The starting design is an antibody Fv that sits across a helix of its target, a NikR nickel-binding C-terminal domain-containing protein from a Candidatus Lokiarchaeota archaeon. All structures and binding effects described here are predicted by computer, not measured at the bench.

Target sequence: MTAEEVEDAASYEISNNLVPVSKKILGNMIIVAPQENGVLKKLNKIETEFKQQIISKNQMYNPKSISIFLVFEGSIQELQEIVVEINSIKEIKNFRYLIIN

Starting design: VH: QVQLVQSGAEVKKPGASVKVSCKASGYTFTSLYAHWVRQAPGQGLEWMGTINLYNGNTNYAQKFQGRVSMTRDTSTSTVYMELSSLRYEDTAVYYCARNRDSSAGISRRKAVSALAYWGQGTLVTVSS VL: QSVLTQPASVSGSPGQSITISCTGTSSDIGLLDYLSWYQQHPGKAPKLMIYEATKRPSGVSSRFSGSKSGNTASLTISGLQAEDEADYYCFSYLIVMPGVFGGGTKLTVL

The two are predicted to dock like this:
């Protein structure tokens, strides 16, 4: 890391108090959905669109449902986008997320 | 055309609670969120929180955490806001609002941020 | 918490153009795509005038326009008319953040 790169990072975090401390948002997401082809296709489309921001995914199968745990990293705009898309799936049984940074 | 009709004015004593309703009517109502916004006499608009109409998840302004509860009844197309432990400064007009309808791909992602439909407002007066 | 700063009042004469500013913090620069403007006449509910900082809903006069530059959004009213006398609010909301209204701007038409 060059001195300029260190200075830029510090400047970004400190400058005028109005700039975010971090450029990226790190969040945990939990999705509980029925194991239905239509729902799974919608979820797969979302996951493909945001594949660069989804830095880890784990899932667990229950008899009639799937639980998906995502670690998301991206801009606040990208977080808004994925959250809106997931919330637009009426069949989702539960969706919760937490910004951790 | 979508209409949001709110319950009537209320007079409450300090320490009481108030529950305001907001019923939506119209043929197709696809807004994802309902918002509650209040306006004290002579003051500006103050955002109180949201409720997701599909799953019931809420997000409240920090100022109201612990005192506000938002719920919905999907069978009647009605949302509710309950504010407890009322104080004199809670005297205000309380508005419900709903976001723009948009099912068009990416534009949906920003449409949730604009309050296209508003109720007529409900005056809540807190007095002894 | 984010803060949106508006002038307390602006005035203009019929036929003039006026501009109302809404300034966020520097951390809000990317958030102006989620900003909207509302007009409120006394005793009435607010009415959406501009969404996504620059877009006008159907039924809103083309005399109303929105713009953004840096961390400032602006509402411009051209051809000012008496009925434009009202309070104007900017609003920023992403579902992952608390919503924030500006303090409001009273427009007086002289």
């Amino acid at each position: 890391m060059t001195a300029e790169e260190v200075e830029d990072a510090a400047s970004y975090e400190i400058s005028n108090n109005l700039v975010p401390v971090s450029k990226k948002i790190l969040g945990n997401m939990i999705i509980v959905a029925p194991q239905e082809n239509g729902v799974l296709k919608k979820l797969n489309k979302i996951e493909t669109e945001f594949k660069q921001q989804i830095i880890s995914k784990n899932q667990m199968y229950n008899p009639k449902s799937i639980s998906i745990f995502l670690v998301f990293e991206g801009s606040i705009q990208e977080l808004q986008e994925i959250v809106v898309e997931i919330n637009s799936i009426k069949e989702i049984k539960n969706f919760r997320y937490l910004i951790i940074n | 055309q979508v209409q949001l009709v709110q319950s009537g004015a209320e007079v409450k004593k300090p320490g009481a609670s108030v529950k305001v309703s907001c019923k939506a009517s119209g043929y197709t109502f696809t807004s994802l969120y309902a918002h509650w916004v209040r306006q004290a006499p002579g003051q500006g608009l103050e955002w109180m929180g949201t409720i997701n109409l599909y799953n019931g998840n809420t997000n409240y302004a920090q100022k109201f955490q612990g005192r506000v509860s938002m719920t919905r009844d999907t069978s009647t197309s009605t949302v509710y806001m309950e504010l407890s432990s009322l104080r004199y400064e809670d005297t205000a007009v309380y508005y419900c609002a709903r976001n723009r309808d948009s099912s068009a791909g990416i534009s949906r992602r920003k449409a949730v941020s604009a309050l296209a439909y508003w109720g007529q407002g409900t005056l809540v007066t807190v007095s002894s | 918490q984010s803060v949106l700063t508006q002038p307390a009042s602006v005035s203009g004469s019929p036929g003039q153009s006026i501009t109302i500013s809404c300034t966020g913090t520097s951390s809000d620069i990317g958030l102006l795509d989620y900003l909207s403007w509302y007009q409120q006449h006394p005793g009435k509910a607010p009415k959406l005038m501009i969404y996504e900082a620059t877009k006008r809903p159907s039924g809103v006069s083309s005399r109303f326009s929105g713009s953004k530059s840096g961390n400032t959004a602006s509402l411009t009213i051209s051809g000012l008319q008496a009925e434009d006398e009202a309070d104007y609010y900017c609003f920023s909301y992403l579902i992952v953040m608390p919503g924030v209204f500006g303090g409001g701007t009273k427009l007086t038409v002289l």

Residues are numbered sequentially along each chain, not by an antibody scheme. Binder residues are labelled heavy-chain or light-chain.

The target helix runs from about I76 to S88. At one end, light-chain L94, I95, V96 and M97 in CDR-L3 cover target I76, L79, Q80, V83 and V84, along with Y97 on a neighboring strand. In the middle, heavy-chain R108 and R109 in CDR-H3 form salt bridges with target E85, and R109 also reaches E49. At the other end, heavy-chain Y33, N52 and N55 hydrogen-bond to target N87.

Round 1 pairs heavy-chain Y54V with light-chain L31K, and the modelled interface holds about level. In CDR-H2, tyrosine rests against target S88 and K90, while the shorter valine keeps only K90, and heavy-chain L32 picks up S88. Heavy-chain S113 also gains a hydrogen bond to target Q80. The lysine gives up the leucine's faint contact with target I76 and Q77. Small losses and gains may cancel, and the starting design stays.

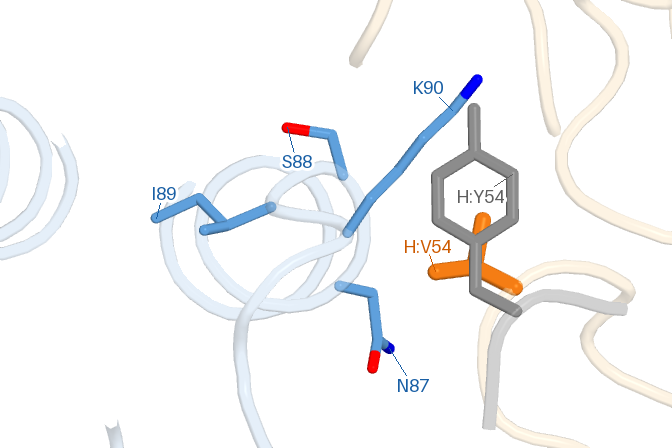
Heavy-chain Y54V beside target S88 and K90, with the old side chain in gray, the new one in orange and target residues in blue. The close-ups each come from a single predicted structure, whose polar contacts are dashed; the description keeps to bonds found in a majority of the models.

Round 2 makes light-chain S27N and Y34R, and the modelled interface deteriorates sharply. No reliable pose emerges, so the new contacts are unknown. In CDR-L1, the serine lies against target P20 and the tyrosine against Q77 and Q80. Trading a flat ring for a flexible, charged arginine could unsettle that packing, though either substitution may be responsible.

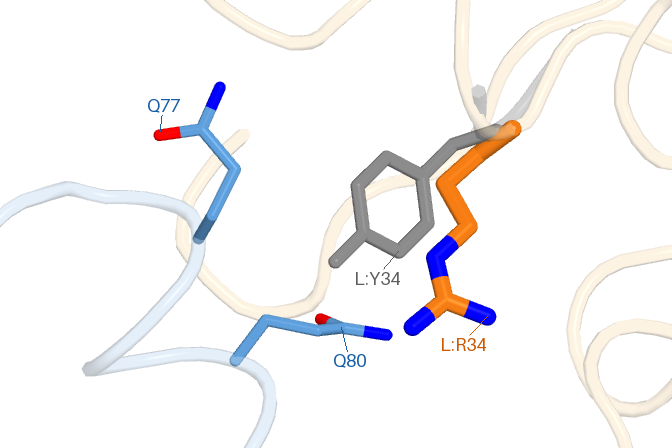
Light-chain Y34R laid onto the earlier pose, with target Q77 and Q80.

In round 3, light-chain G30V and M97F make the modelled interface deteriorate severely, again leaving no trustworthy pose. The glycine's backbone hydrogen-bonds to target Q77, and the methionine lies against target I76. Both replacements ask more of the local geometry: valine restricts the backbone, and phenylalanine cannot bend to fit as methionine does. This pair alone cannot tell the effects apart.

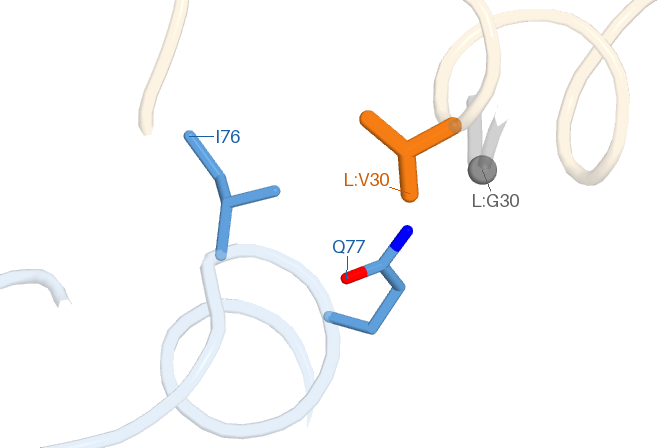
Light-chain G30V laid onto the earlier pose, near target I76 and Q77.

Round 4 combines light-chain G30V with heavy-chain G105S, and the modelled interface improves. The contacts offer little explanation. The valine loses the hydrogen bond to target Q77 and only grazes V21, while the serine drops the glycine's faint touch on E85. Elsewhere, heavy-chain Q62 meets target N16 and light-chain M97 meets L18. Replacing glycines may steady the loops. Since G30V is tolerated here, M97F becomes the likelier problem in round 3. Both new substitutions enter the best design so far.

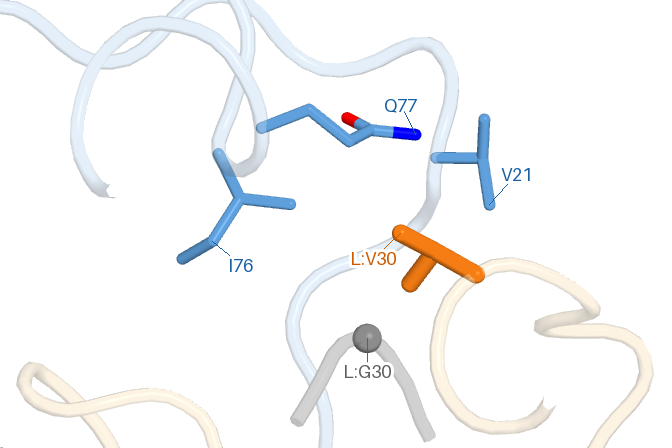
Light-chain G30V with target V21, I76 and Q77.

With heavy-chain Y54M and N55D in round 5, the modelled interface deteriorates greatly. Methionine keeps target K90 but loses S88, as valine did without evident harm. That casts suspicion on the aspartate, which adds a charge and lacks asparagine's hydrogen-bond donor. The bond to target N87 disappears, the pose shifts, and heavy-chain N57 loses its bonds to target R96 and the F95 backbone.

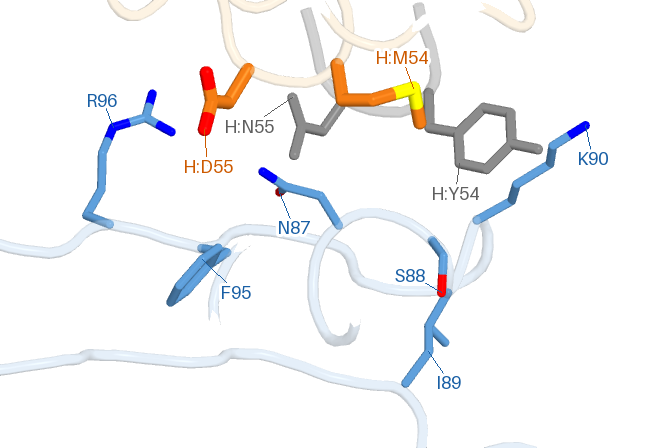
Heavy-chain Y54M and N55D among target N87, S88, K90, F95 and R96.

Round 6 brings heavy-chain L32F and light-chain V96T. The modelled interface deteriorates so far that no dependable pose remains. The leucine only brushes target V84, N87 and S88, but the valine nestles against I76, L79 and Y97. Threonine has nearly the same shape, yet would put a hydroxyl into this hydrophobic patch. That is a plausible cost, as is crowding by the phenylalanine.

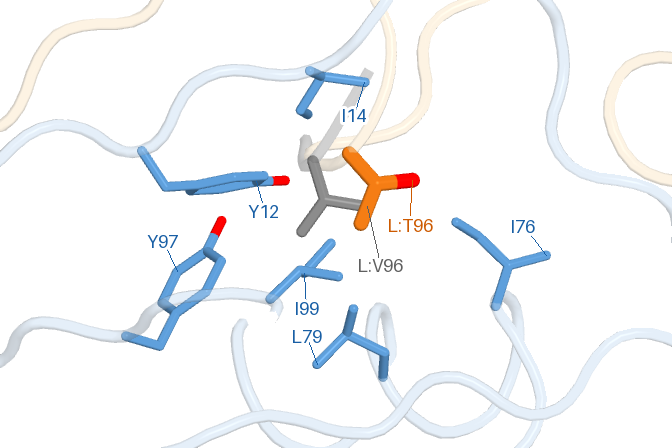
Light-chain V96T laid onto the earlier pose, facing target I76, L79 and Y97.

Light-chain I95V is the sole substitution in round 7, and the modelled interface improves. Valine keeps isoleucine's backbone hydrogen bond to target Q80 and its packing on V83 and V84. Farther off, heavy-chain N52 gains a bond to the target N87 backbone, while heavy-chain N57 lets go of R96 and light-chain M97 leaves L18. Being one carbon smaller may let the loop seat more comfortably on the helix. I95V is carried forward.

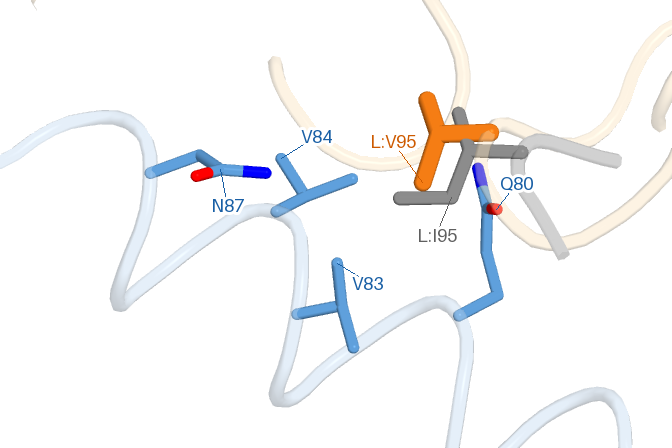
Light-chain I95V against target Q80, V83 and V84.

Round 8 introduces heavy-chain N59Q and light-chain L31I, leaving the modelled interface essentially unchanged. The glutamine loses a marginal contact with target Y12. The isoleucine keeps target Q77 and exchanges V21 for I76, one hydrophobic neighbor for another. Both positions appear to have some latitude, and neither substitution is kept.

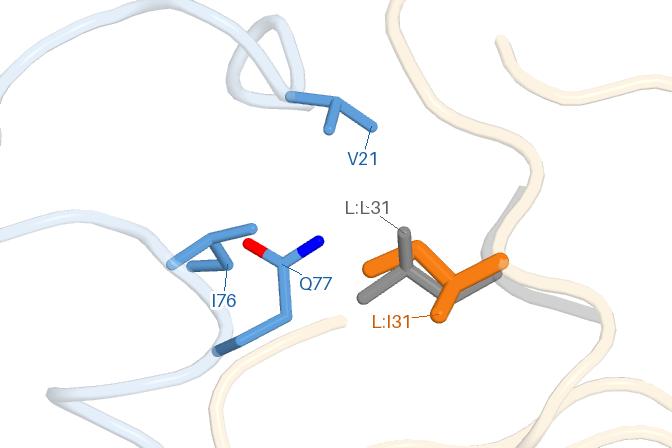
Light-chain L31I near target V21, I76 and Q77.

After light-chain I29V and V96I in round 9, the modelled interface is about as good as before, although the pose shifts. The shortened light-chain residue 29 no longer reaches target V19. The new isoleucine loses target Q80 but still covers I76, L79, V83 and Y97, suggesting that this patch accepts a slightly larger hydrocarbon side chain. The best design so far stands.

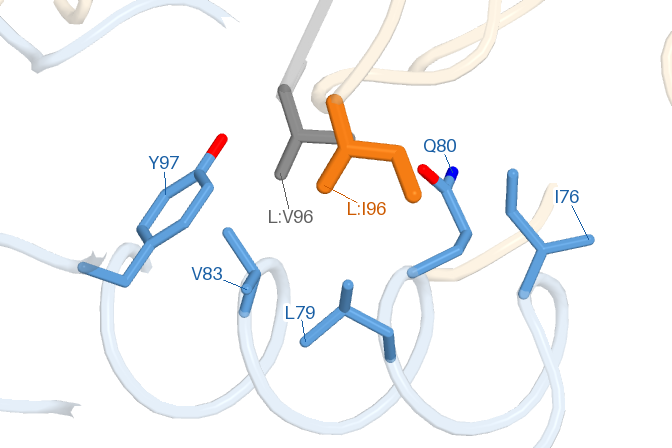
Light-chain V96I with target I76, L79, Q80, V83 and Y97.

The substitutions in round 10 are heavy-chain R109N and light-chain I29E, and the modelled interface deteriorates. Asparagine retains the backbone hydrogen bond to target Q80 and lies against E81 and V84, but the salt bridges to E49 and E85 vanish and the pose moves. The glutamate loses target V19, a contact that seemed dispensable in round 9. The missing positive charge is the likelier cause, though the added negative one may contribute.

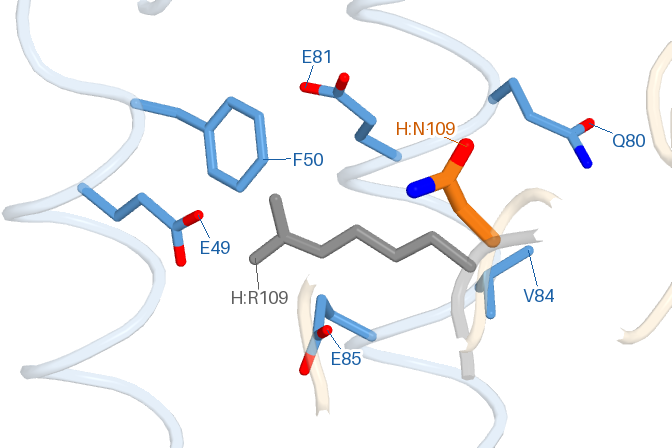
Heavy-chain R109N with target E49, Q80, E81, V84 and E85.

Round 11 tries heavy-chain N57R and S113I, and the modelled interface deteriorates markedly. The long arginine bonds to target N94 in place of the asparagine's bond to the F95 backbone. Isoleucine, like serine, hardly meets target Q80. The pose shifts, heavy-chain R109 and light-chain Y34 lose their hold on Q80, and light-chain V95 leaves V83. The new hydrogen bond seems poor compensation for disturbing the center of the site.

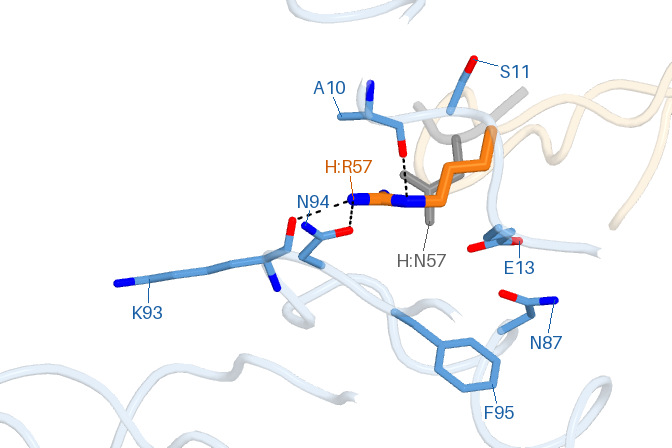
Heavy-chain N57R near target K93, N94 and F95.

Round 12 places heavy-chain N57W and S113V at the same positions, and here too the modelled interface deteriorates steeply. Tryptophan merely skims target N87, F95 and R96, without the backbone bond, and valine stays at the fringe of Q80. The pose moves and light-chain V95 again loses target V83. A compact amide may suit heavy-chain position 57 best, but both rounds also put a branched hydrophobe at 113, so the blame cannot be divided.

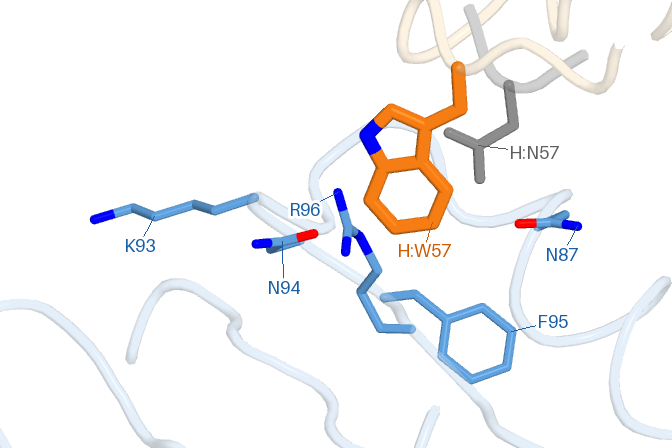
Heavy-chain N57W beside target N87, F95 and R96.

In round 13, heavy-chain R109M alone makes the modelled interface deteriorate badly. Methionine preserves the backbone bond to target Q80 and packs along E81, V84 and E85, but it cannot form salt bridges. The pose shifts, and heavy-chain N52 loses its bond to the target N87 backbone. Together with round 10, this suggests that the glutamates need a positive partner. The contacts do not explain why this variant fares worse than the asparagine one.

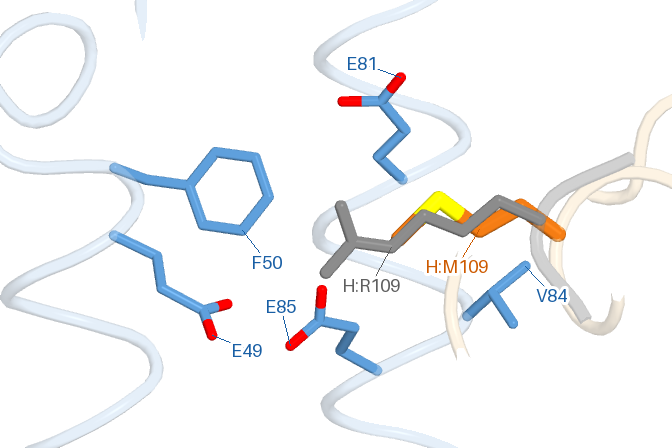
Heavy-chain R109M facing target E49, E81, V84 and E85.

Round 14 changes only light-chain L94Q, and the modelled interface deteriorates substantially. Leucine sits against target Q80, whereas glutamine scarcely reaches it, and neighboring light-chain V95 loses target V83. An added bond from heavy-chain N52 to target N87 does not make up for this. Although Q80 is polar, the leucine probably serves as a nonpolar support for it and for the surrounding loop.

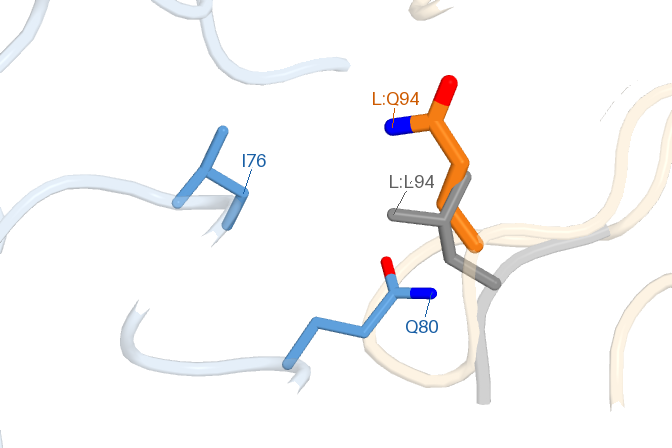
Light-chain L94Q with target I76 and Q80.

Heavy-chain L32P and S102G come together in round 15, and the modelled interface improves. Proline gives up leucine's packing on target S88 and only brushes N87, while neither serine nor glycine makes a lasting target contact. The pose adjusts: heavy-chain Y33 now packs against target N87, heavy-chain N52 bonds to that residue's side chain instead of its backbone, and heavy-chain Y54 reaches I89. The benefit is probably indirect, through loop shape, and cannot be assigned to either substitution. Both are kept.

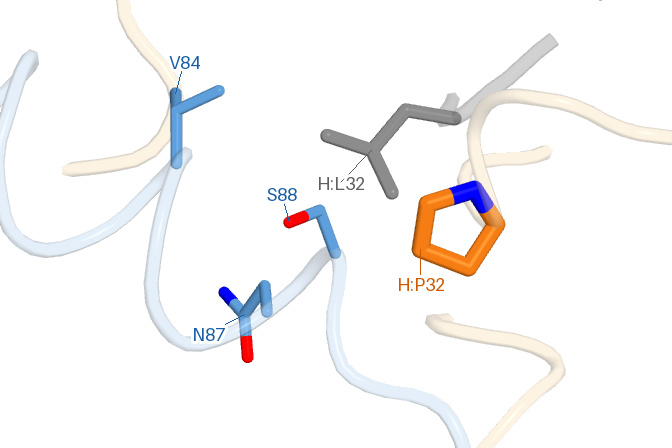
Heavy-chain L32P near target V84, N87 and S88.

Round 16 pairs heavy-chain Y33W with light-chain V96S. The modelled interface deteriorates drastically, with no credible pose. Tryptophan lacks the hydroxyl with which tyrosine can bond to target N87. Serine is small and polar where valine covers target I76, L79, Q80, V83 and Y97. Either could be costly, though the result echoes the threonine variant in round 6.

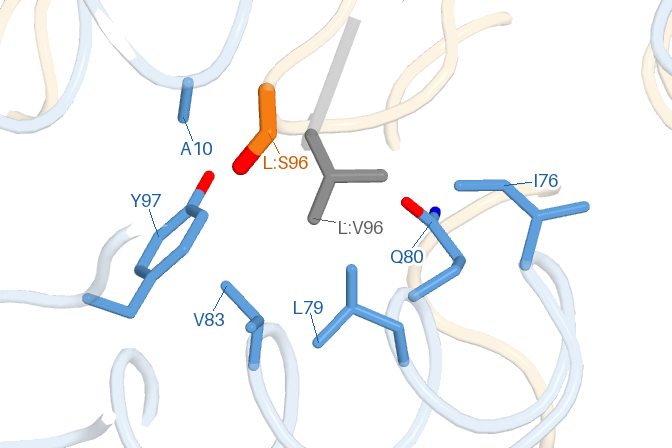
Light-chain V96S laid onto the earlier pose, with target I76, L79, V83 and Y97.

The best design overall comes from round 15 and carries heavy-chain L32P, S102G and G105S with light-chain G30V and I95V. Its modelled interface is far better than the starting one, and its pose is predicted with confidence.

Final design: VH: QVQLVQSGAEVKKPGASVKVSCKASGYTFTSPYAHWVRQAPGQGLEWMGTINLYNGNTNYAQKFQGRVSMTRDTSTSTVYMELSSLRYEDTAVYYCARNRDGSASISRRKAVSALAYWGQGTLVTVSS VL: QSVLTQPASVSGSPGQSITISCTGTSSDIVLLDYLSWYQQHPGKAPKLMIYEATKRPSGVSSRFSGSKSGNTASLTISGLQAEDEADYYCFSYLVVMPGVFGGGTKLTVL

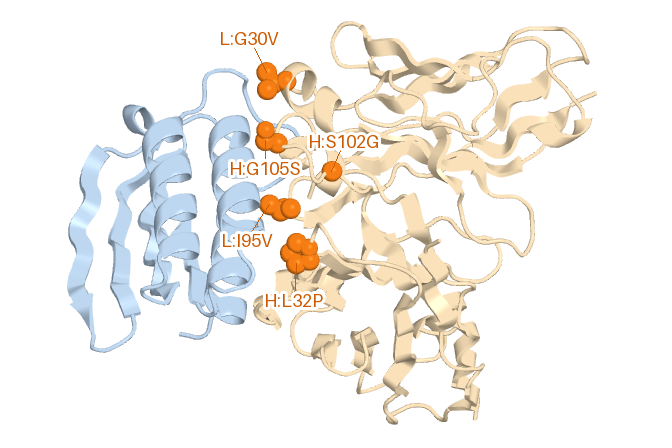
The final complex, with the target in pale blue, the binder in pale orange and side chains that differ from the start as orange spheres.

Against this target, the predictions favor a binder that matches three surfaces. The patch around target I76, L79, Q80, V83, V84 and Y97 takes compact hydrophobic side chains: light-chain leucine at 94, valine at 95, and valine or isoleucine at 96, with methionine beside them at 97. Target E49 and E85 call for a long, positive side chain, supplied by heavy-chain R109 and supported by R108. Target N87 and the F95 backbone suit neutral hydrogen-bonding partners, namely heavy-chain Y33, N52 and N57.

The clearest things to avoid are removing the charge at heavy-chain 109 and putting glutamine at light-chain 94. Paired substitutions also caution against polar residues at light-chain 96, a rigid ring at light-chain 97, arginine at light-chain 34, aspartate at heavy-chain 55, and added bulk at heavy-chain 33, 57 or 113. The predicted gains come from keeping the central contacts intact while making small changes in and around them.